# Nanobody mutations against a DUF4365 domain-containing protein

The target, a DUF4365 domain-containing protein from Rhizobiaceae: MITVSHLQESLSIGYVTATAAAARINLSIKREHDYGVDGTFLAMAQRLQGIDADGNEEYRYVESGTKIDFQLKCTTNWEFRGANVAWKAKAQTYNDLVSRPAYAPLLLVLMCLPKDANDWLSATEQQLILKHCCYYAELTGPTLANENSSKLIEIPRANLLTPDAVLTLLSEMETKLAGMF

The starting nanobody, numbered sequentially rather than by an antibody scheme: QVQLVESGGGLVQTGDSLRLSCAASGRTSSINGMGWFRQAPGKERELVAAILWSNGLPYYADFAKGRFTISRDNAKNMLYLRMSSLKPEDTAVYYCAASVNRVLLLREEYYHYWGQGTQVTVSS

Backbone model:
Amino acid sequence: MITVSHLQESLSIGYVTATAAAARINLSIKREHDYGVDGTFLAMAQRLQGIDADGNEEYRYVESGTKIDFQLKCTTNWEFRGANVAWKAKAQTYNDLVSRPAYAPLLLVLMCLPKDANDWLSATEQQLILKHCCYYAELTGPTLANENSSKLIEIPRANLLTPDAVLTLLSEMETKLAGMF
Amino acid sequence: QVQLVESGGGLVQTGDSLRLSCAASGRTSSINGMGWFRQAPGKERELVAAILWSNGLPYYADFAKGRFTISRDNAKNMLYLRMSSLKPEDTAVYYCAASVNRVLLLREEYYHYWGQGTQVTVSS
């Protein structure tokens, strides 16, 4: 029987995988040494290559080069505070999230699970329901000097990780990088 | 399957404003991004501005920032480019372009449908 921690991790990867697939983008999940990056959303594009011998347009499906690294966290210790989701992150996690340069940010993806593990996944013939949802944030601010401390993080509930949210985030990254170079 | 028709080009004076329009018709539900490109005589075609169709997220080339505004009207399937403080170097054929790519991309090889172009001439 796998641990509760492994179960939580597997469910959160399932969420992100289904979301990336519905957005029709590539997803890379790290399987080796974790240096604070758990995965990457990778934009895909259809690029015109040329005209074949019969006069038909040829297209190539490629990675566009636009990507966003993320750290995936899973918790049962969260709460709604008005328009926000509140979560206490360990200092090391918070410091990793705020230490990346603006051209290569690290996105927090927070899977918010119910307290009762029996409520995490519901399966019927008609539907598979994974409760609740992932929320995302790009965090900024100074690092915490005391690595034994924690940071209360509030994420807008509007930052619900959906296929459209992923596409918007990747589009924002493309426009940000074009403005830097 | 998608037709794009530009309008609003013409001859104007330095410092004038001009609004370009692009009407999209056909299977427009496949469009996820649109943009304006321009080509001056003897130069390669270059991006002016682009917009993500779903939420209006824009991008502007450096020469366009502060002078040009891209916008869209989803209900009418219209794309607009308002150009102000026009300079002789803005003289070019302006093309409307549309992309089926779900992420806003800025290079012309990612745009699948193109208008015929409309001439903008800015005299001194």

All structures and outcomes here come from computation, not from measurement.

## L57H, L104N and Y110L

Together, L57H in CDR2 and L104N and Y110L in CDR3 strongly disfavor predicted binding. In the parent, the starting nanobody, L57 rests on target helix residues S171 and E172, L104 hydrogen-bonds through its backbone to S171, and Y110 covers target A45, Q46 and R47. The variant cannot be placed reliably, so the responsible mutation is unknown.

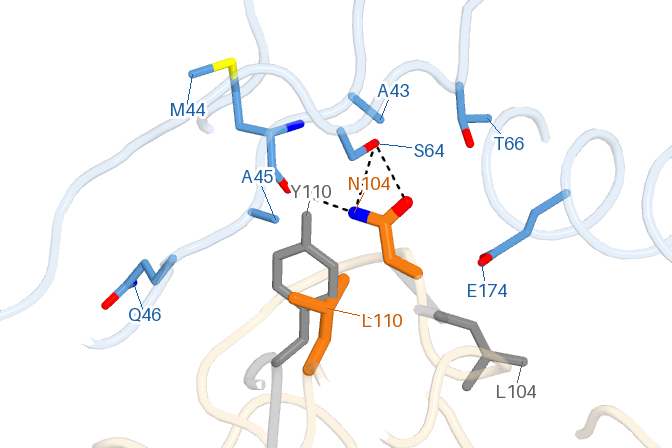
L104N and Y110L near target A45, Q46 and E174, with old side chains gray, new ones orange and target residues blue. Dashes in these pictures mark polar contacts in a single prediction; the text counts only contacts that most of the models share.

## L52Q, Y59P and Y110P

With L52Q, Y59P and Y110P, predicted binding gets much worse, and the pose becomes uncertain. Binder L52 only grazes the target, but binder Y59 lies against target T175 and A178. The prolines remove that ring and Y110's while constraining the backbone, and either effect could be costly.

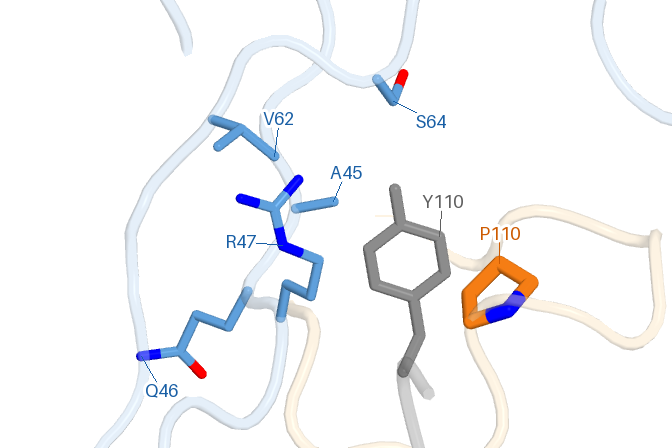
Y110P beside target A45, Q46 and R47.

## R102T, V103I and L106I

The computed verdict on R102T, V103I and L106I is much worsened binding, with no dependable pose. In the parent, R102 hydrogen-bonds to the backbone of target A23, V103 nestles among target A43, L170 and S171, and L106 touches target E174. Threonine may lack arginine's reach, and the isoleucines may fit poorly.

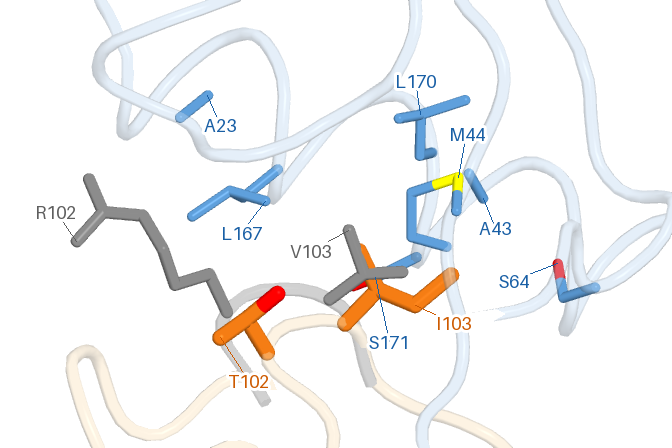
V103I and R102T near target A23, A43 and L170.

## L52T, Y59V and V103Q

Adding L52T, Y59V and V103Q should make binding far weaker. Valine shrinks binder Y59's surface against the helix, and glutamine brings an amide into V103's largely nonpolar site. These are only possible causes, since the pose is unresolved.

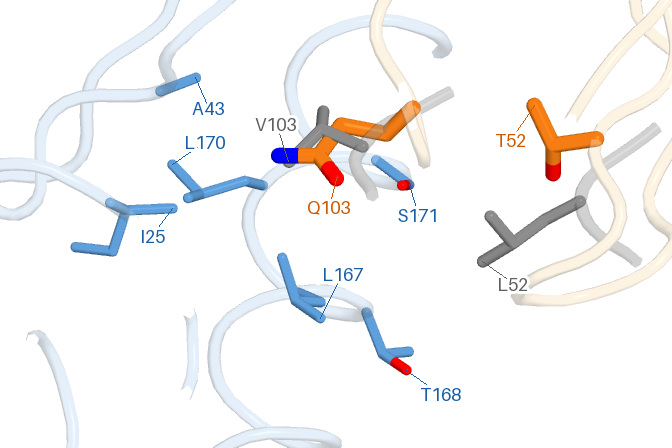
V103Q and L52T near target A43, L170 and S171.

## L105Y

The modelled interaction with the L105Y variant benefits. Tyrosine keeps leucine's contacts with target A45, S64 and E174 and adds hydrogen bonds to S64 and the backbone of target M44. This CDR3 site apparently rewards a long side chain with a polar tip. L105Y joins the parent.

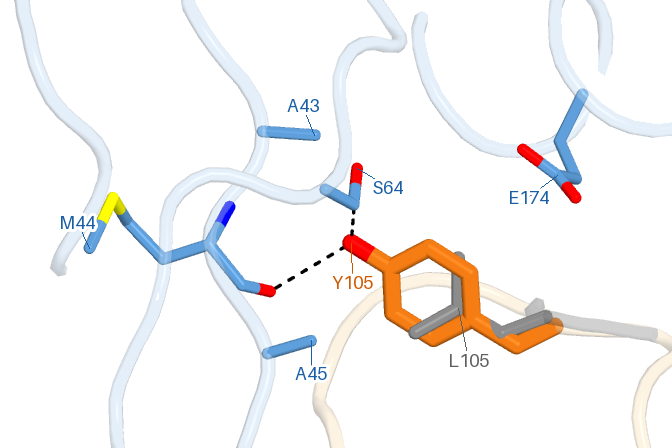
L105Y among target M44, A45, S64 and E174.

## L52Y, P58T and V100R

The combination of L52Y, P58T and V100R favors predicted binding. Where V100 only brushed target Q46, R100 hydrogen-bonds to it through backbone and side chain and lies against target Y59. Binder Y113 gains a hydrogen bond to target E57, although CDR2 loses some helix contacts. Neither Y52 nor T58 touches the target consistently, making arginine the likeliest contributor, though it is not tested alone. All three carry forward.

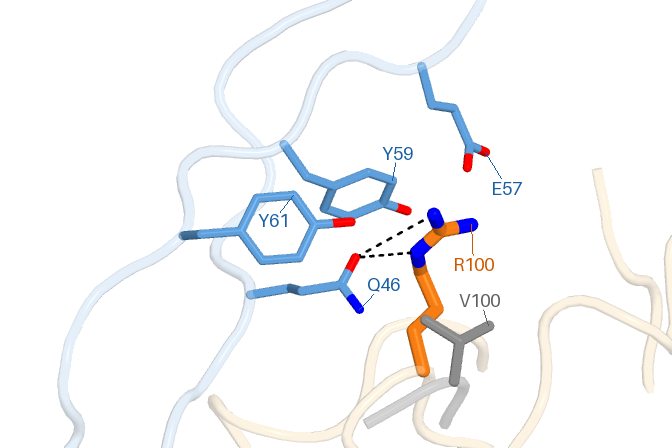
V100R near target Q46, E57 and Y59.

## E108A

With E108A, predicted binding gets worse. Neither side chain has a lasting target contact, yet binder L106, Y110 and Y113 lose contacts with target A178, S64 and E57, respectively. The glutamate may support the shape of CDR3 indirectly, and it stays.

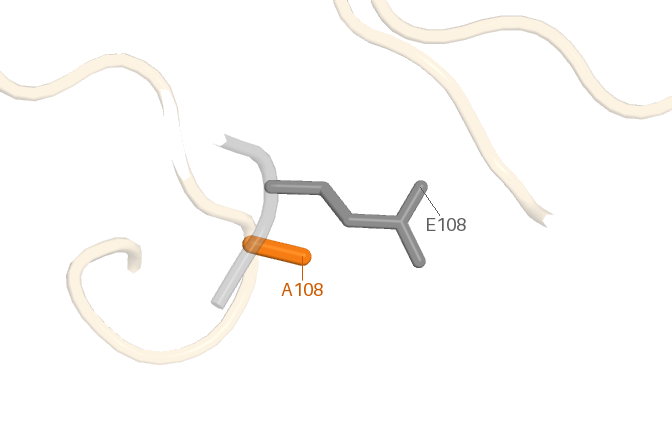
E108A, with no target residue near enough to show.

## R102N, L106W and Y110D

For R102N, L106W and Y110D, the computed verdict is sharply worsened binding. N102 keeps the hydrogen bond to target A23, and W106 still meets the helix. However, D110 replaces a ring against target A45 and S64 with a negative charge near target E174. The pose shifts and binder Y105 loses its hydrogen bonds, plausibly in part through that repulsion.

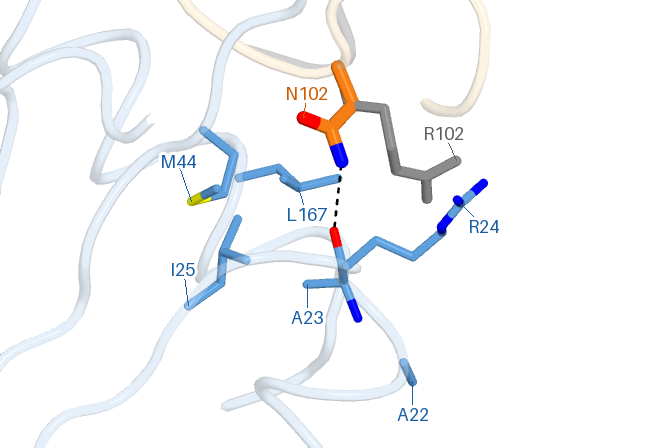
R102N near target A23, R24 and L167.

## L104Q

Adding L104Q should make binding much weaker. The backbone hydrogen bond to target S171 disappears, and glutamine only skims target E174. CDR2 regains helix contacts, but binder R100 loses its contact with target Y59 and Y113 its hold on target E57. Leucine may help seat the loop.

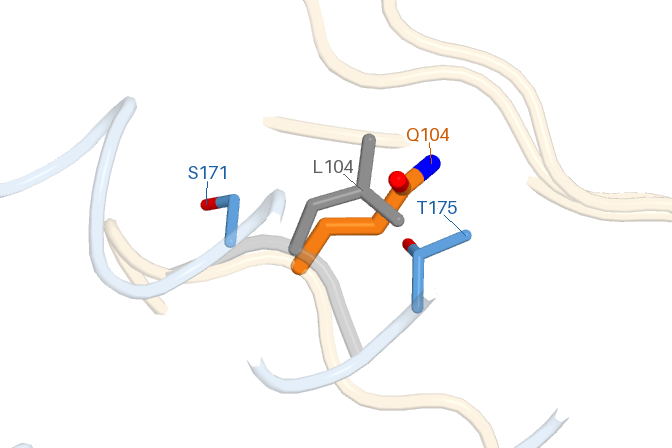
L104Q beside target S171 and T175.

## Y52R, L57F and N101H

The modelled interaction with the Y52R, L57F and N101H variant suffers greatly, leaving no trustworthy pose. Positions 52 and 57 have little target contact in the parent, whereas N101 sits against target A45 and hydrogen-bonds to the Q46 backbone. Histidine may be too bulky there.

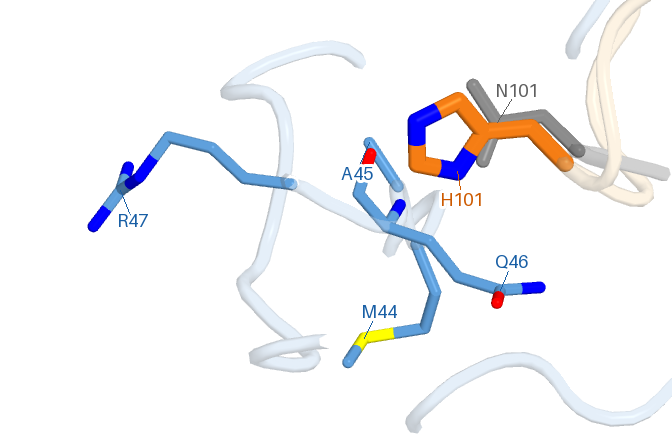
N101H, overlaid on the parent's pose, near target A45 and Q46.

## R100V, N101D and Y105F

Taken together, R100V, N101D and Y105F disfavor predicted binding. Valine gives up arginine's hydrogen bonds to target Q46. Phenylalanine fills tyrosine's site but lacks the hydroxyl that bonded to target M44 and S64. D101 keeps asparagine's contacts and adds a bond to Q46, so the losses at 100 and 105 are the more likely explanation.

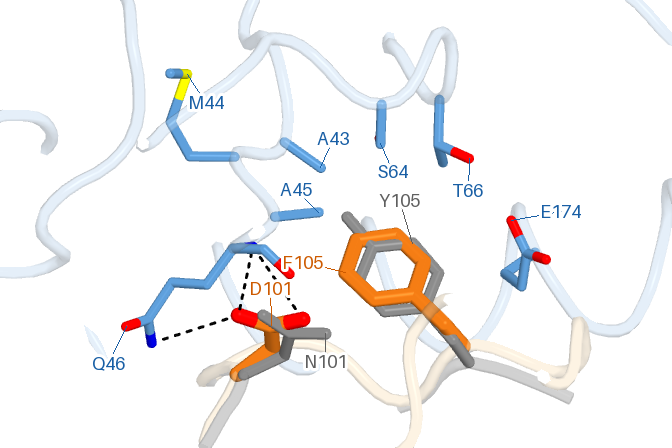
Y105F and N101D near target M44, Q46 and S64.

## G33S

With G33S in CDR1, predicted binding stays about where it was. Neither residue engages the target consistently, and contacts gained by CDR2 come with losses in CDR3. The parent is unchanged.

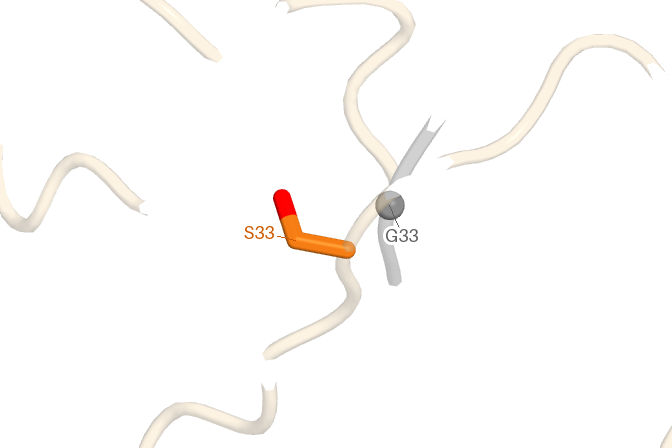
G33S, with no target residue within drawing range.

## G33S, N101D and Y105R

The computed verdict on G33S, N101D and Y105R is improved binding. R105 preserves the hydrogen bonds to target M44 and S64 and adds a salt bridge with target E174. D101 matches asparagine's contacts, S33 stays off the interface, and binder Q1 gains hydrogen bonds to target G55 and E57. Since G33S alone was neutral, the salt bridge is an attractive explanation, but arginine's effect cannot be separated from its companions'. This design becomes the parent.

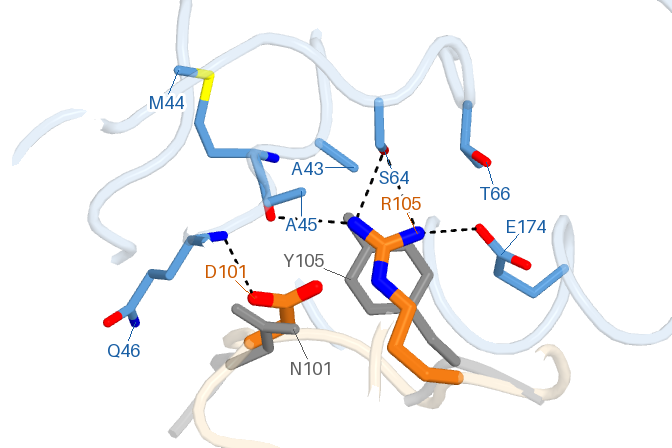
Y105R and N101D near target M44, Q46, S64 and E174.

## D101T, V103Y and H112N

Adding D101T, V103Y and H112N should weaken binding greatly, and no reliable pose emerges. Binder D101 and H112 both hydrogen-bond to the target Q46 backbone in the parent, so these mutations may disturb that anchor. Tyrosine may also overfill V103's site among target A43, L167 and L170.

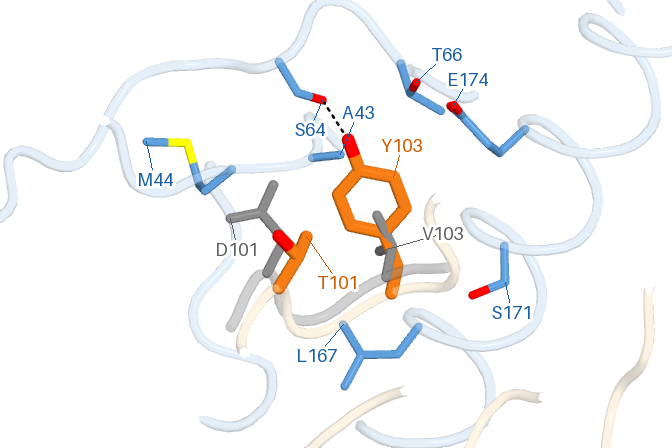
V103Y and D101T near target A43, M44 and L167.

## N55G, V103P and L106P

The modelled interaction with the N55G, V103P and L106P variant suffers badly, and its placement is uncertain. Glycine removes the side chain that hydrogen-bonds to target T168, while the prolines may distort CDR3 where it meets the helix.

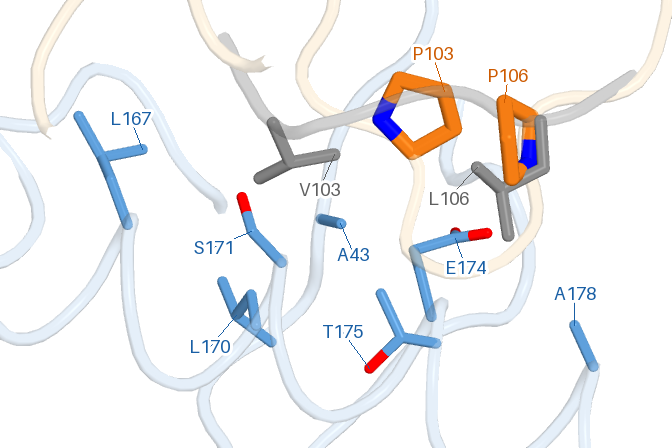
V103P and L106P, overlaid on the parent's pose, near target L170 and E174.

## L104Q with R105 present

L104Q in the current parent disfavors predicted binding, though less severely than before. Glutamine now keeps both the backbone hydrogen bond and the contact with target S171. The contacts do not explain the loss, but leucine is preferred in both backgrounds.

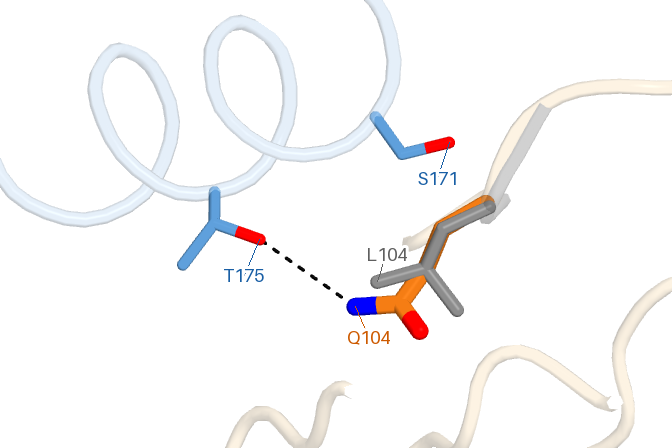
L104Q next to target S171 and T175.

## D101I, R105Y and Y110F

With D101I, R105Y and Y110F, predicted binding gets far worse, and the pose is unresolved. Tyrosine cannot form the salt bridge with target E174, but it worked in earlier parents. Suspicion therefore also falls on isoleucine, which cannot hydrogen-bond through its side chain to target Q46, and on Y110's missing hydroxyl.

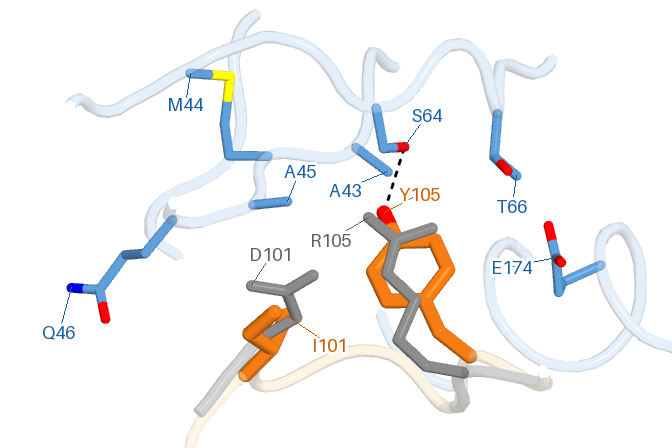
R105Y and D101I near target A45, Q46 and E174.

## What the target wants

The best design carries G33S, L52Y, P58T, V100R, N101D and L105R. It is predicted to bind far better than the start, with a confidently modelled interface.

Its sequence: QVQLVESGGGLVQTGDSLRLSCAASGRTSSINSMGWFRQAPGKERELVAAIYWSNGLTYYADFAKGRFTISRDNAKNMLYLRMSSLKPEDTAVYYCAASRDRVLRLREEYYHYWGQGTQVTVSS

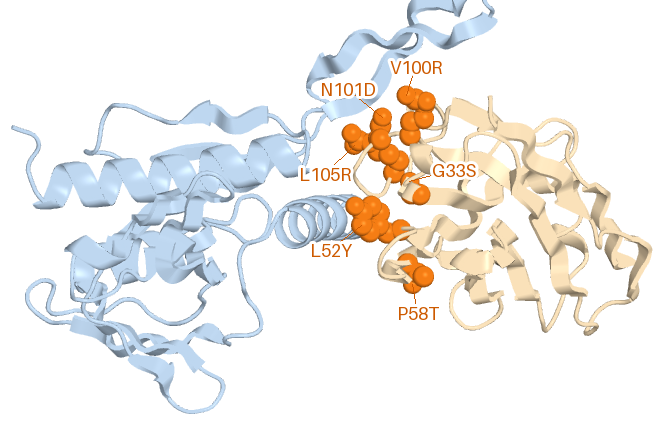
The final complex, with the target pale blue, the binder pale orange and changed side chains as orange spheres.

CDR3 carries most of the interface. The predictions favor a long hydrogen-bond donor at binder position 105, reaching target M44 and S64, and the best design's arginine also pairs with E174. Around target Q46, they favor arginine at 100, asparagine or aspartate at 101, and the original H112.

Toward the target helix, they favor keeping compact, nonpolar V103, leucine at 104 and 106, and CDR2 residues N55, L57 and Y59. R102 and Y110 also stay, as does E108 despite its lack of direct contact.

The predictions argue against glutamine at 104, alanine at 108, negative charge at 110 near target E174, prolines at contact positions, and bulkier residues at 101 or 103. Only the first two are tested alone, so the other warnings are less certain.